User: My target is an aldolase from Alphaproteobacteria, possibly just one domain of it: MTTFDKREQGFEAKFAHDEELMFKAAARSNKLLGLWAAGELGLSGDAAAAYATKLVTDGLANQTMDETINKVSSDLAEKGISREQIAQKMQECLHQALGQLEVASRQA

The starting design is this nanobody: QLQLVESGGGLVQAGGSMRLSCAASGSIVYDIMGWHRQAPGKQRELVAFISFLRTGYDDSVKGRFTISRDNTKNTVYLQMNSLKVEDTAVYYCARITFRPGRLNYWGQGTQVTVSS

Co-folded model of the target and the binder:
């Protein structure tokens, strides 16, 4: 049995909130990345939405950030976009997702 | 599955500085990472934590310790300044979670000894 000290117990609600926000941010960032990648693939409308939704759904199945980047990198292999560029785009999407979640929280 | 390896501990004079490192075997971008410490006969206590949202510190180390990370190296750091004898402990790096079905991961620890 792992025992946390009293101060970790006092942080439990704050950590649970942060984990929930990080989960939402990861899902939102995967959607943003997926929409961008769909555009690079020449997809539009429902096809682009379906591509992005699949990245979100697969991410909910405990995929890591690296696995998501690998998937997008494989899909964009013929477009001349490096894994490094996709990783950078993912960081931009995460920043964007956190901003969107912050705005939504204030308006609720 | 996630392995955490601490380094950088040792003996230091009171008032001195030391930097601990924690190398992770995989990505930690979406994780809450913490430095904990355990002095002899005491419970393990959280010293500092970092996520992409924020950092936080125990009151006993605020202003003296700084947690940081380098996501390209999957490494978390603890810069410890103005060390005191009461900072003497084994320091552990951890991935902390409260989500059901996910596990905490702990390193094996690194000893920090502050002599007067």
């Amino acid at each position: 049995m792992t025992t946390f000290d009293k101060r970790e117990q006092g942080f439990e609600a704050k950590f649970a909130h942060d984990e929930e926000l990080m989960f939402k941010a990861a899902a939102r960032s995967n959607k943003l990345l997926g929409l961008w990648a769909a555009g690079e693939l020449g997809l539009s409308g429902d096809a682009a939405a379906a591509y992005a939704t699949k990245l979100v759904t697969d991410g909910l199945a405990n995929q890591t950030m690296d696995e998501t980047i690998n998937k997008v990198s494989s899909d964009l292999a013929e477009k001349g976009i490096s894994r490094e560029q996709i990783a950078q785009k993912m960081q931009e999407c995460l920043h964007q997702a956190l901003g969107q979640l912050e705005v939504a929280s204030r308006q609720a | 599955q996630l392995q955490l390896v601490e380094s950088g501990g040792g003996l230091v004079q009171a008032g001195g500085s030391m930097r601990l490192s924690c190398a992770a075997s995989g990505s930690i971008v979406y994780d809450i990472m913490g430095w904990h410490r355990q002095a002899p006969g005491k419970q393990r206590e959280l010293v500092a934590f970092i996520s992409f949202l924020r950092t936080g510190y125990d009151d006993s180390v605020k202003g003296r310790f700084t947690i940081s990370r380098d996501n390209t190296k999957n490494t978390v750091y603890l810069q410890m300044n103005s060390l005191k004898v009461e900072d003497t402990a084994v320091y552990y790096c951890a991935r902390i979670t409260f989500r059901p079905g996910r596990l905490n991961y702990w390193g094996q620890g690194t000893q920090v000894t502050v002599s007067s």

How does it sit on the target?

Expert: The predictions give it no reliable placement. Every structure and binding outcome here comes from computation rather than experiment. Residues are numbered sequentially along each chain, not by an antibody scheme.

User: Is it predicted to be a worse binder after Tyr30→Asn in CDR1 and Ser51→His in CDR2?

Expert: Neither original residue has a partner that can be assigned. Yes, predicted binding is worse, so the starting design remains the parent. The mutant also lacks a settled pose, leaving no contacts to explain the drop.

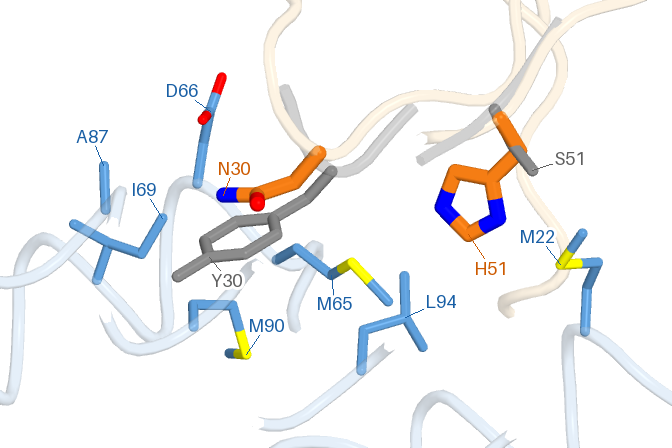
Tyr30→Asn and Ser51→His, with the old binder laid onto the new pose: old side chains gray, new ones orange, and target residues, including Met22 and Met65, blue. Here and below, any dashes link polar atoms that lie close in one sampled model; some don't hold up in repeat predictions, and the text doesn't count them.

User: Phe52→Ala in CDR2: good idea or bad idea?

Expert: Binder Phe52 has no dependable contacts in the unplaced parent. Good idea: predicted affinity rises sharply, and this becomes the parent. The nanobody now takes a definite pose, with Ala52 against target Met22. The phenyl ring was probably too bulky to let CDR2 settle against this helix, whereas a methyl group fits.

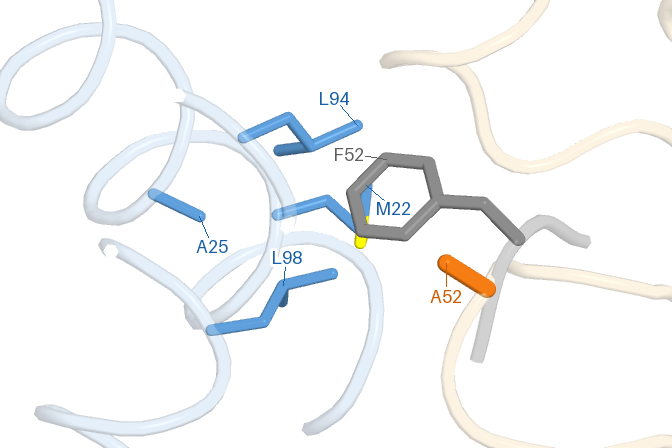
Phe52→Ala beside target Met22, Ala25, Leu94 and Leu98.

User: After Ile96→Phe in CDR3, does predicted binding go down?

Expert: Binder Ile96 rests on target Phe15. Yes, modelled binding goes down, and isoleucine stays. The new ring still meets Phe15, and binder Ile32 gains contact with target Asp18 and Met22, so the contacts don't explain the loss.

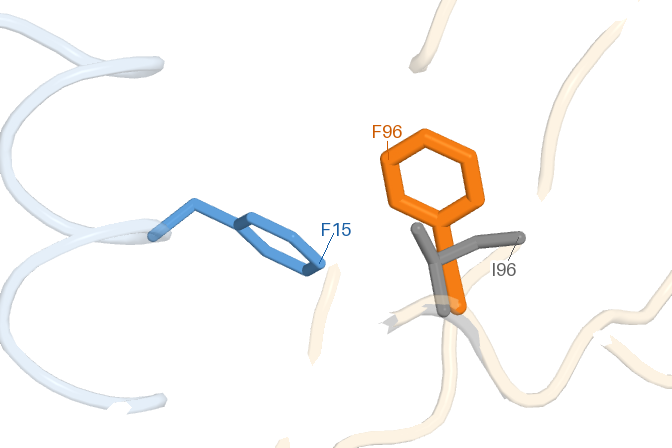
Ile96→Phe next to target Phe15.

User: Can you tell me whether Gly26→Tyr with Ser27→His, both in CDR1, improves or worsens predicted binding?

Expert: Binder Gly26 grazes target Asp66, and Ser27 hydrogen-bonds to it through its backbone. The pair looks neutral in the predictions, so the parent is unchanged. Tyr26 lies against target Thr64. His27 keeps the backbone bond, adds another hydrogen bond to Asp66, and nestles among target Met65, Asp66, Ile69 and Ala87. Binder Val29 and Ile32 also gain contacts, while Ser51 leaves target Met22. A wider footprint evidently need not be a better one.

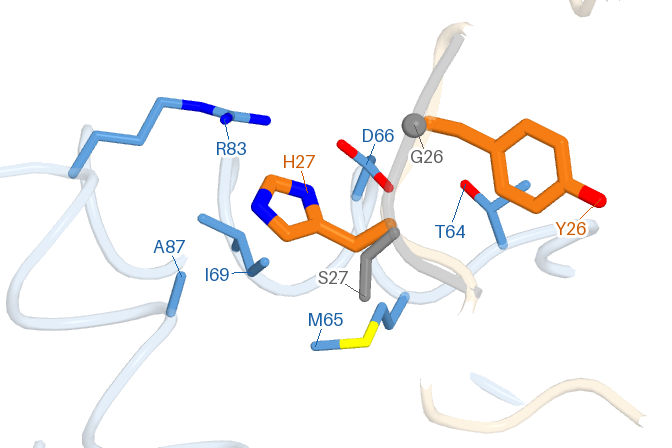
Gly26→Tyr and Ser27→His near target Thr64, Met65, Asp66, Ile69 and Ala87.

User: Is a mutant with Gly26→Asp and, in CDR3, Leu103→Ile expected to bind worse than the parent?

Expert: Binder Gly26 only brushes target Asp66, while Leu103 holds target Gln63 by packing and a backbone hydrogen bond. Yes, it is expected to bind far worse, and both substitutions are dropped. No reliable pose remains. Charge repulsion at 26 or branching near the backbone at 103 could be responsible, but this mutant cannot separate them.

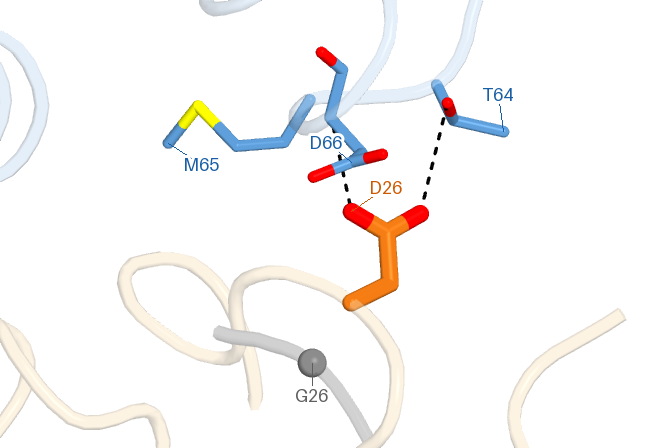
Gly26→Asp near target Thr64, Met65 and Asp66.

User: Is Asp31→Val in CDR1 a good idea or a bad one?

Expert: Binder Asp31 makes no consistent contact with the target. A bad one: predicted binding drops steeply, so aspartate stays. The mutant has no settled placement. Contacts don't account for this, though aspartate may help maintain the loop's shape.

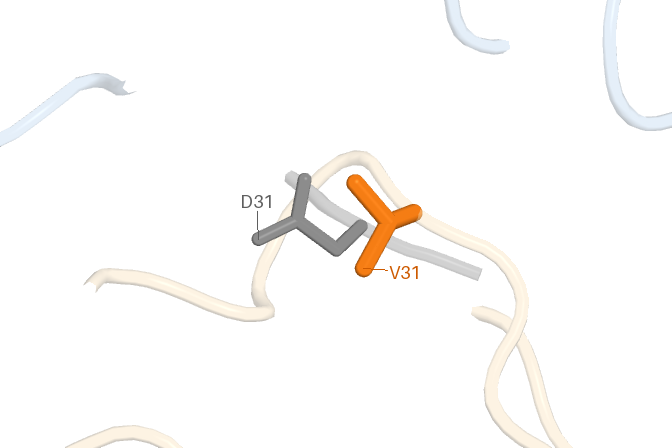
Asp31→Val, with no target residue close enough to draw.

User: Does modelled binding fall after Tyr105→Gln, at the end of CDR3?

Expert: Binder Tyr105 leans on target Gln63. Yes, modelled binding falls a long way, and tyrosine is retained. The pose becomes uncertain. Perhaps the ring braces CDR3 in a way that flexible glutamine cannot.

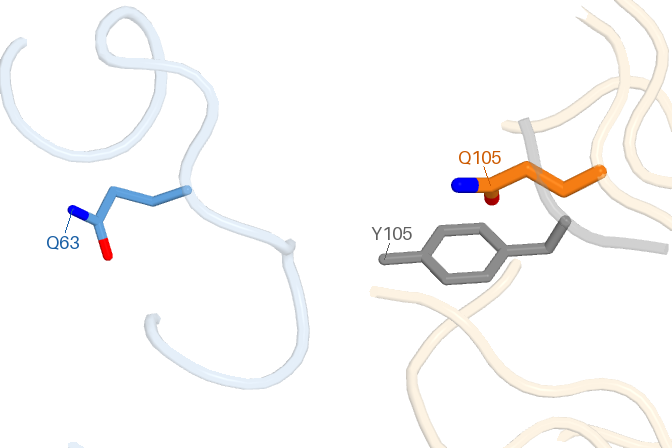
Tyr105→Gln beside target Gln63.

User: Does Leu103→Pro improve or worsen the prediction?

Expert: Binder Leu103 touches target Gln63 and bonds to it through its backbone. Proline worsens predicted binding and is not kept. It hardly reaches Gln63, and binder Arg95, Gly101 and Tyr105 lose their contacts with that residue too. Proline lacks a backbone NH and restricts the chain, which probably disrupts this cluster.

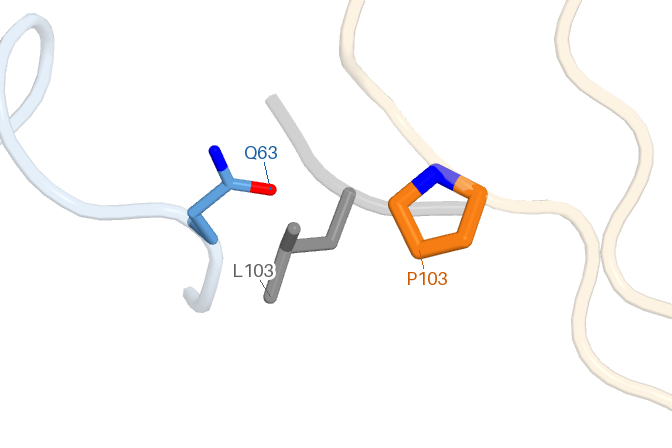
Leu103→Pro beside target Gln63.

User: Is the nanobody predicted to bind worse with Phe49→Leu and Ser51→Arg in CDR2?

Expert: Binder Phe49 sits against target Phe11, Lys14 and Phe15, and Ser51 against target Met22. Yes, predicted binding is much worse, so the parent stands. The mutant cannot be placed with confidence. Leucine may cover the aromatic patch poorly, or arginine may crowd the helix, but neither is isolated here.

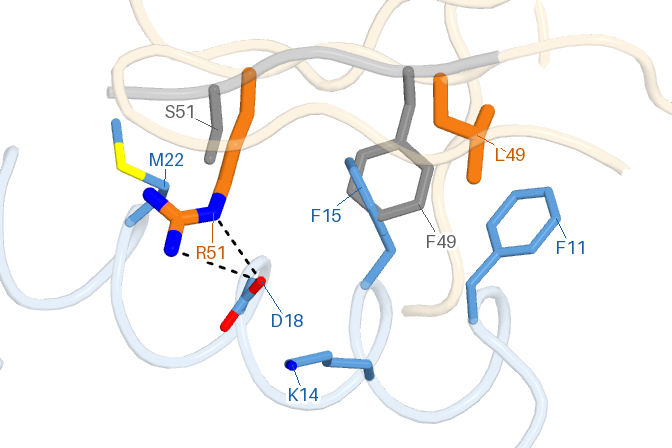
Phe49→Leu and Ser51→Arg with target Phe11, Lys14, Phe15, Asp18 and Met22.

User: Ser27→His alone: good idea or bad?

Expert: Binder Ser27 offers just its backbone bond to target Asp66. Good idea: computed affinity rises, making this the new parent. His27 again adds a hydrogen bond to Asp66 and fits against target Met65, Asp66, Ile69 and Ala87. A ring with polar nitrogens seems to suit this partly acidic, partly hydrophobic patch, and Tyr26 probably cancelled the benefit earlier. Binder Val29 gains target Met65, and Ile32 gains target Asp18 and Met22. Binder Tyr105 leaves target Gln63, suggesting that this particular contact is dispensable.

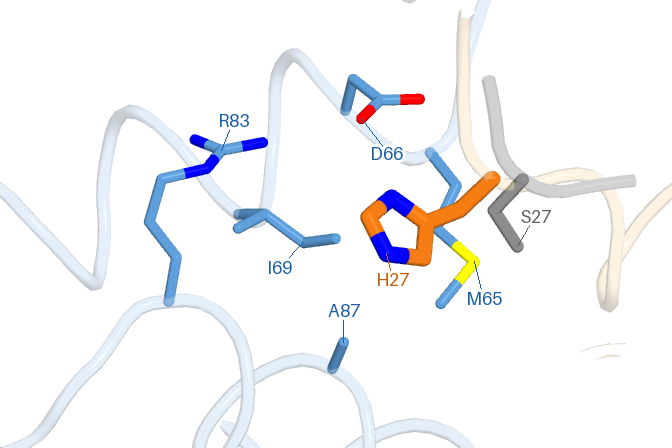
Ser27→His among target Met65, Asp66, Ile69, Arg83 and Ala87.

User: With Gly101→Phe in CDR3, does predicted binding go down?

Expert: The backbone of binder Gly101 hydrogen-bonds to target Gln63. Yes, predicted binding goes down sharply, and glycine stays. No dependable pose emerges. The loop may need a backbone shape that glycine adopts easily, or may lack room for a ring.

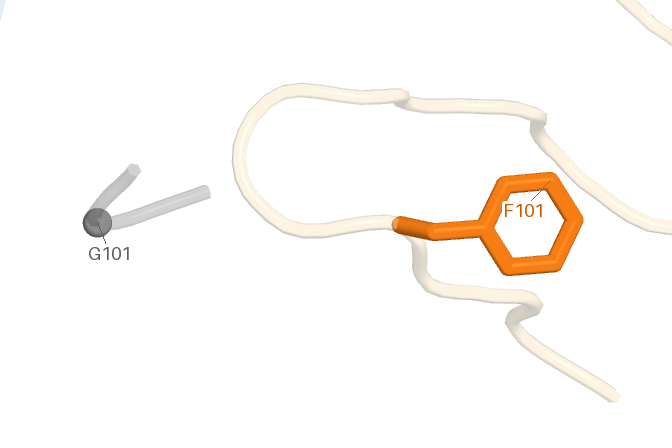
Gly101→Phe, with the mutant laid onto the earlier design's pose and no target residue close enough to draw.

User: Can you tell me whether Ser51→Thr helps or hurts?

Expert: Binder Ser51 touches target Met22. Threonine hurts predicted binding and is set aside. It contacts and hydrogen-bonds to target Asp18, but binder Leu53 loses target Asp18, Met22 and Leu98. The extra methyl probably shifts CDR2, costing more in packing than the new bond returns. Larger histidine and arginine also appeared here in poorer mutants, though never alone.

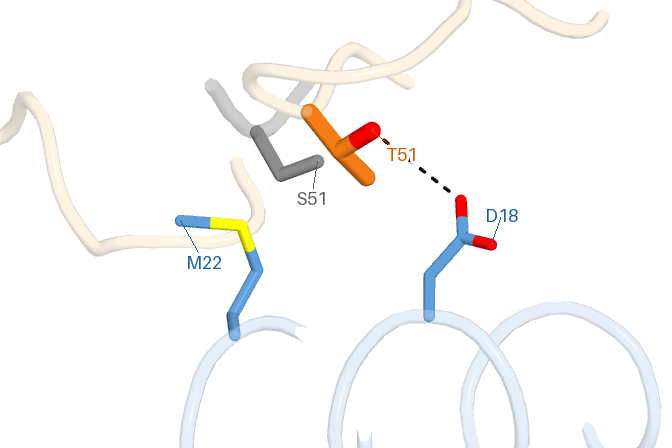
Ser51→Thr near target Asp18 and Met22.

User: Is the Ile96→Tyr mutant modelled as a worse binder than the parent?

Expert: Binder Ile96 still lies against target Phe15. Yes, it is modelled as worse, so isoleucine remains. Tyrosine keeps that contact, and binder Phe98 gains target Phe23, but binder Thr97 loses its hydrogen bond to target Glu19. Binder Ser51 and Leu53 leave target Met22, with Ser51 bonding to target Asp18 instead. Both aromatics fare poorly at 96, suggesting that a ring is too bulky there.

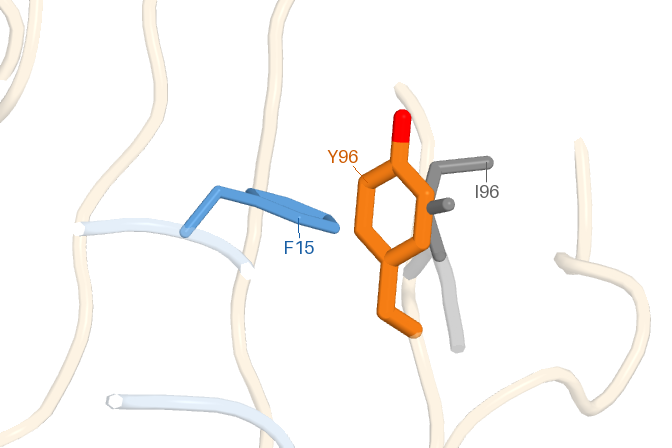
Ile96→Tyr next to target Phe15.

User: What about Arg95→His with Ile96→Phe in CDR3, good idea or bad?

Expert: Binder Arg95 hydrogen-bonds to the backbone of target Gln63, and Ile96 meets target Phe15. Bad idea: predicted binding drops heavily, and neither is kept. Phe96 retains its partner, but His95 finds no lasting contact. Binder His27 loses target Ile69 and Ala87, and binder Tyr30 loses its bond to target Ser29. Phe96 alone cost less in an earlier parent, so histidine's shorter reach probably adds to the damage.

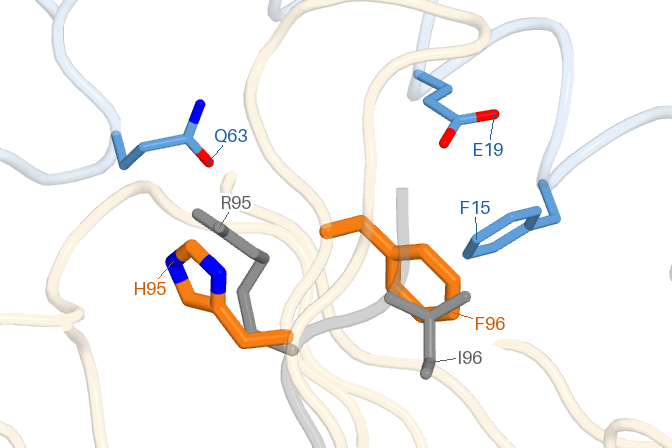
Arg95→His and Ile96→Phe with target Phe15, Glu19 and Gln63.

User: After Tyr30→Gly in CDR1 and Phe98→Arg in CDR3, does computed binding decline?

Expert: Binder Tyr30 contacts target Ala26, Ser29, Met65, Met90 and Leu94, and hydrogen-bonds to target Ser29 and Asn30. Binder Phe98 touches target Phe15 and Ala16, with a backbone bond to target Glu19. No, computed binding goes up instead, and this becomes the parent.

Gly30 only skims target Met22, Met65 and Leu94. Arg98 keeps the Phe15 contact and the Glu19 bond while adding a salt bridge to target Glu12. Binder Ser51 trades Met22 for a hydrogen bond to target Asp18. Positive charge may suit this acidic helix, and removing tyrosine may ease crowding, but neither substitution can take the credit alone.

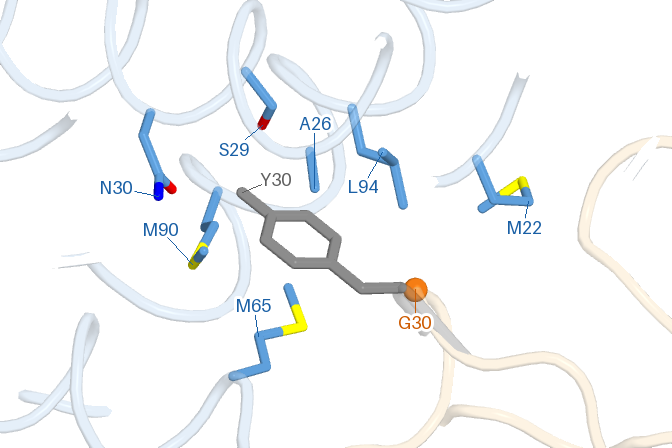
Tyr30→Gly near target Met22, Ala26, Ser29, Asn30, Met65 and Leu94.

User: Does Gly26→Asp by itself improve or worsen predicted binding?

Expert: Binder Gly26 is in glancing contact with target Asp66. Aspartate worsens predicted binding, so glycine stays. Asp26 presses against Asp66, and binder His27 loses target Met65. The neighbouring negative charges probably repel, and the earlier Tyr26 result hints that bulk is unhelpful here too.

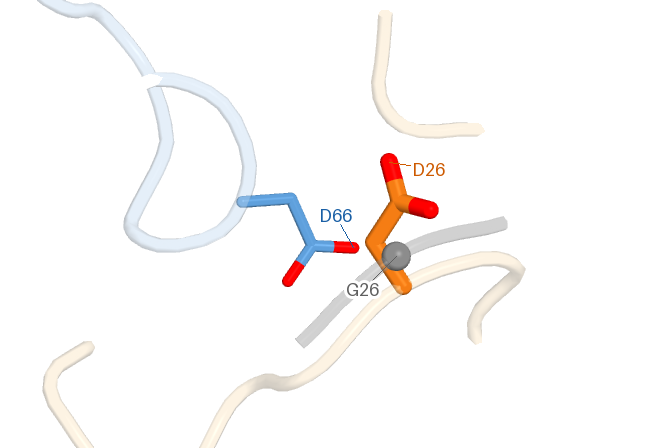
Gly26→Asp beside target Asp66.

User: Is the nanobody expected to bind worse after Leu103→Val?

Expert: Binder Leu103 still has its packing and backbone bond with target Gln63. Yes, expected binding is far worse, and leucine is kept. Valine makes no sustained target contact. Binder Gly101 and Arg102 lose their hydrogen bonds to target Gln63 and Asn62, respectively, although binder Tyr105 gains target Thr64. Valine, isoleucine and proline all constrain the backbone more than leucine does, which may distort this stretch of CDR3.

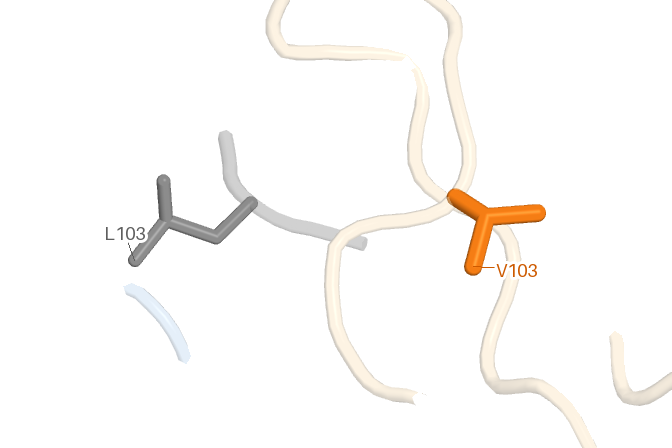
Leu103→Val, with the old binder laid onto the new pose and no target residue close enough to draw.

User: Gly30→Glu with Arg99→Leu in CDR3: good idea or bad idea?

Expert: Binder Gly30 lightly brushes target Met22, Met65 and Leu94, while Arg99 lies along target Glu19 and Phe23. Neither, really: predicted binding holds steady, and the parent stays. Glu30 contacts target Ala26, Met65 and Leu94, and Leu99 keeps both of arginine's partners. These positions may be fairly tolerant, unless opposite effects cancel.

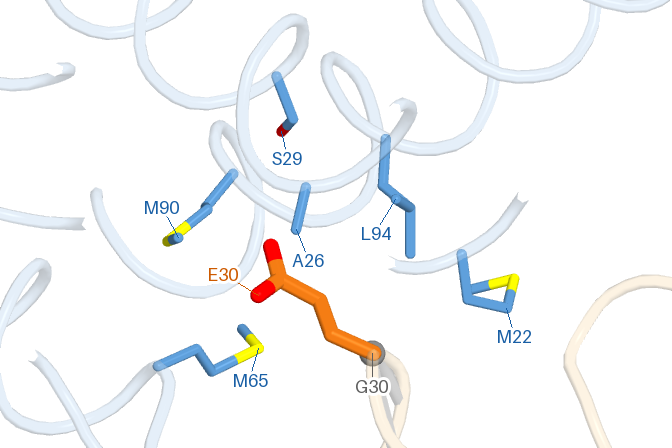
Gly30→Glu near target Met22, Ala26, Met65 and Leu94.

User: Which design comes out best overall?

Expert: The one carrying Ser27→His, Tyr30→Gly, Phe52→Ala and Phe98→Arg: QLQLVESGGGLVQAGGSMRLSCAASGHIVGDIMGWHRQAPGKQRELVAFISALRTGYDDSVKGRFTISRDNTKNTVYLQMNSLKVEDTAVYYCARITRRPGRLNYWGQGTQVTVSS

It has a confidently modelled interface and is predicted to bind far better than the starting design.

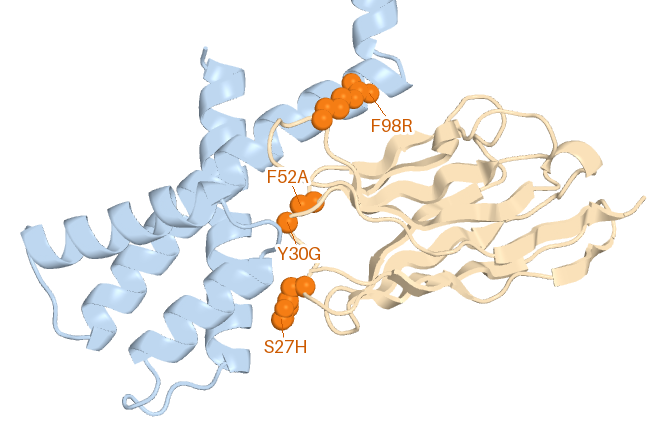
The whole final complex, with the target pale blue, the binder pale orange, and side chains that differ from the start as orange spheres.

User: What does this target want from a binder?

Expert: Along the target helix from Phe11 to Phe23, the predictions favor closely fitted hydrophobic side chains. Binder Phe49 and Ile96 cover target Phe15, while a small Ala52 and its neighbour Leu53 meet target Met22. Polar partners complement the helix's acids: binder Arg98 pairs with target Glu12, binder Ser51 and Arg54 with target Asp18, and binder Thr97 with target Glu19.

Nearby, they favor binder His27 against target Asp66 and the surrounding hydrophobic residues, and a CDR3 that hydrogen-bonds to the target's Asn62 and Gln63 loop through binder Arg95, Gly101, Arg102 and Leu103. Binder Asp31 and Tyr105 appear worth keeping, possibly for loop shape.

On the binder, the predictions argue against aromatic rings at 52, 96 and 101, side chains larger than serine at 51, negative charge at 26, and proline or branching next to the backbone at 103. They favor added contacts mainly where the loops can still sit closely against the target.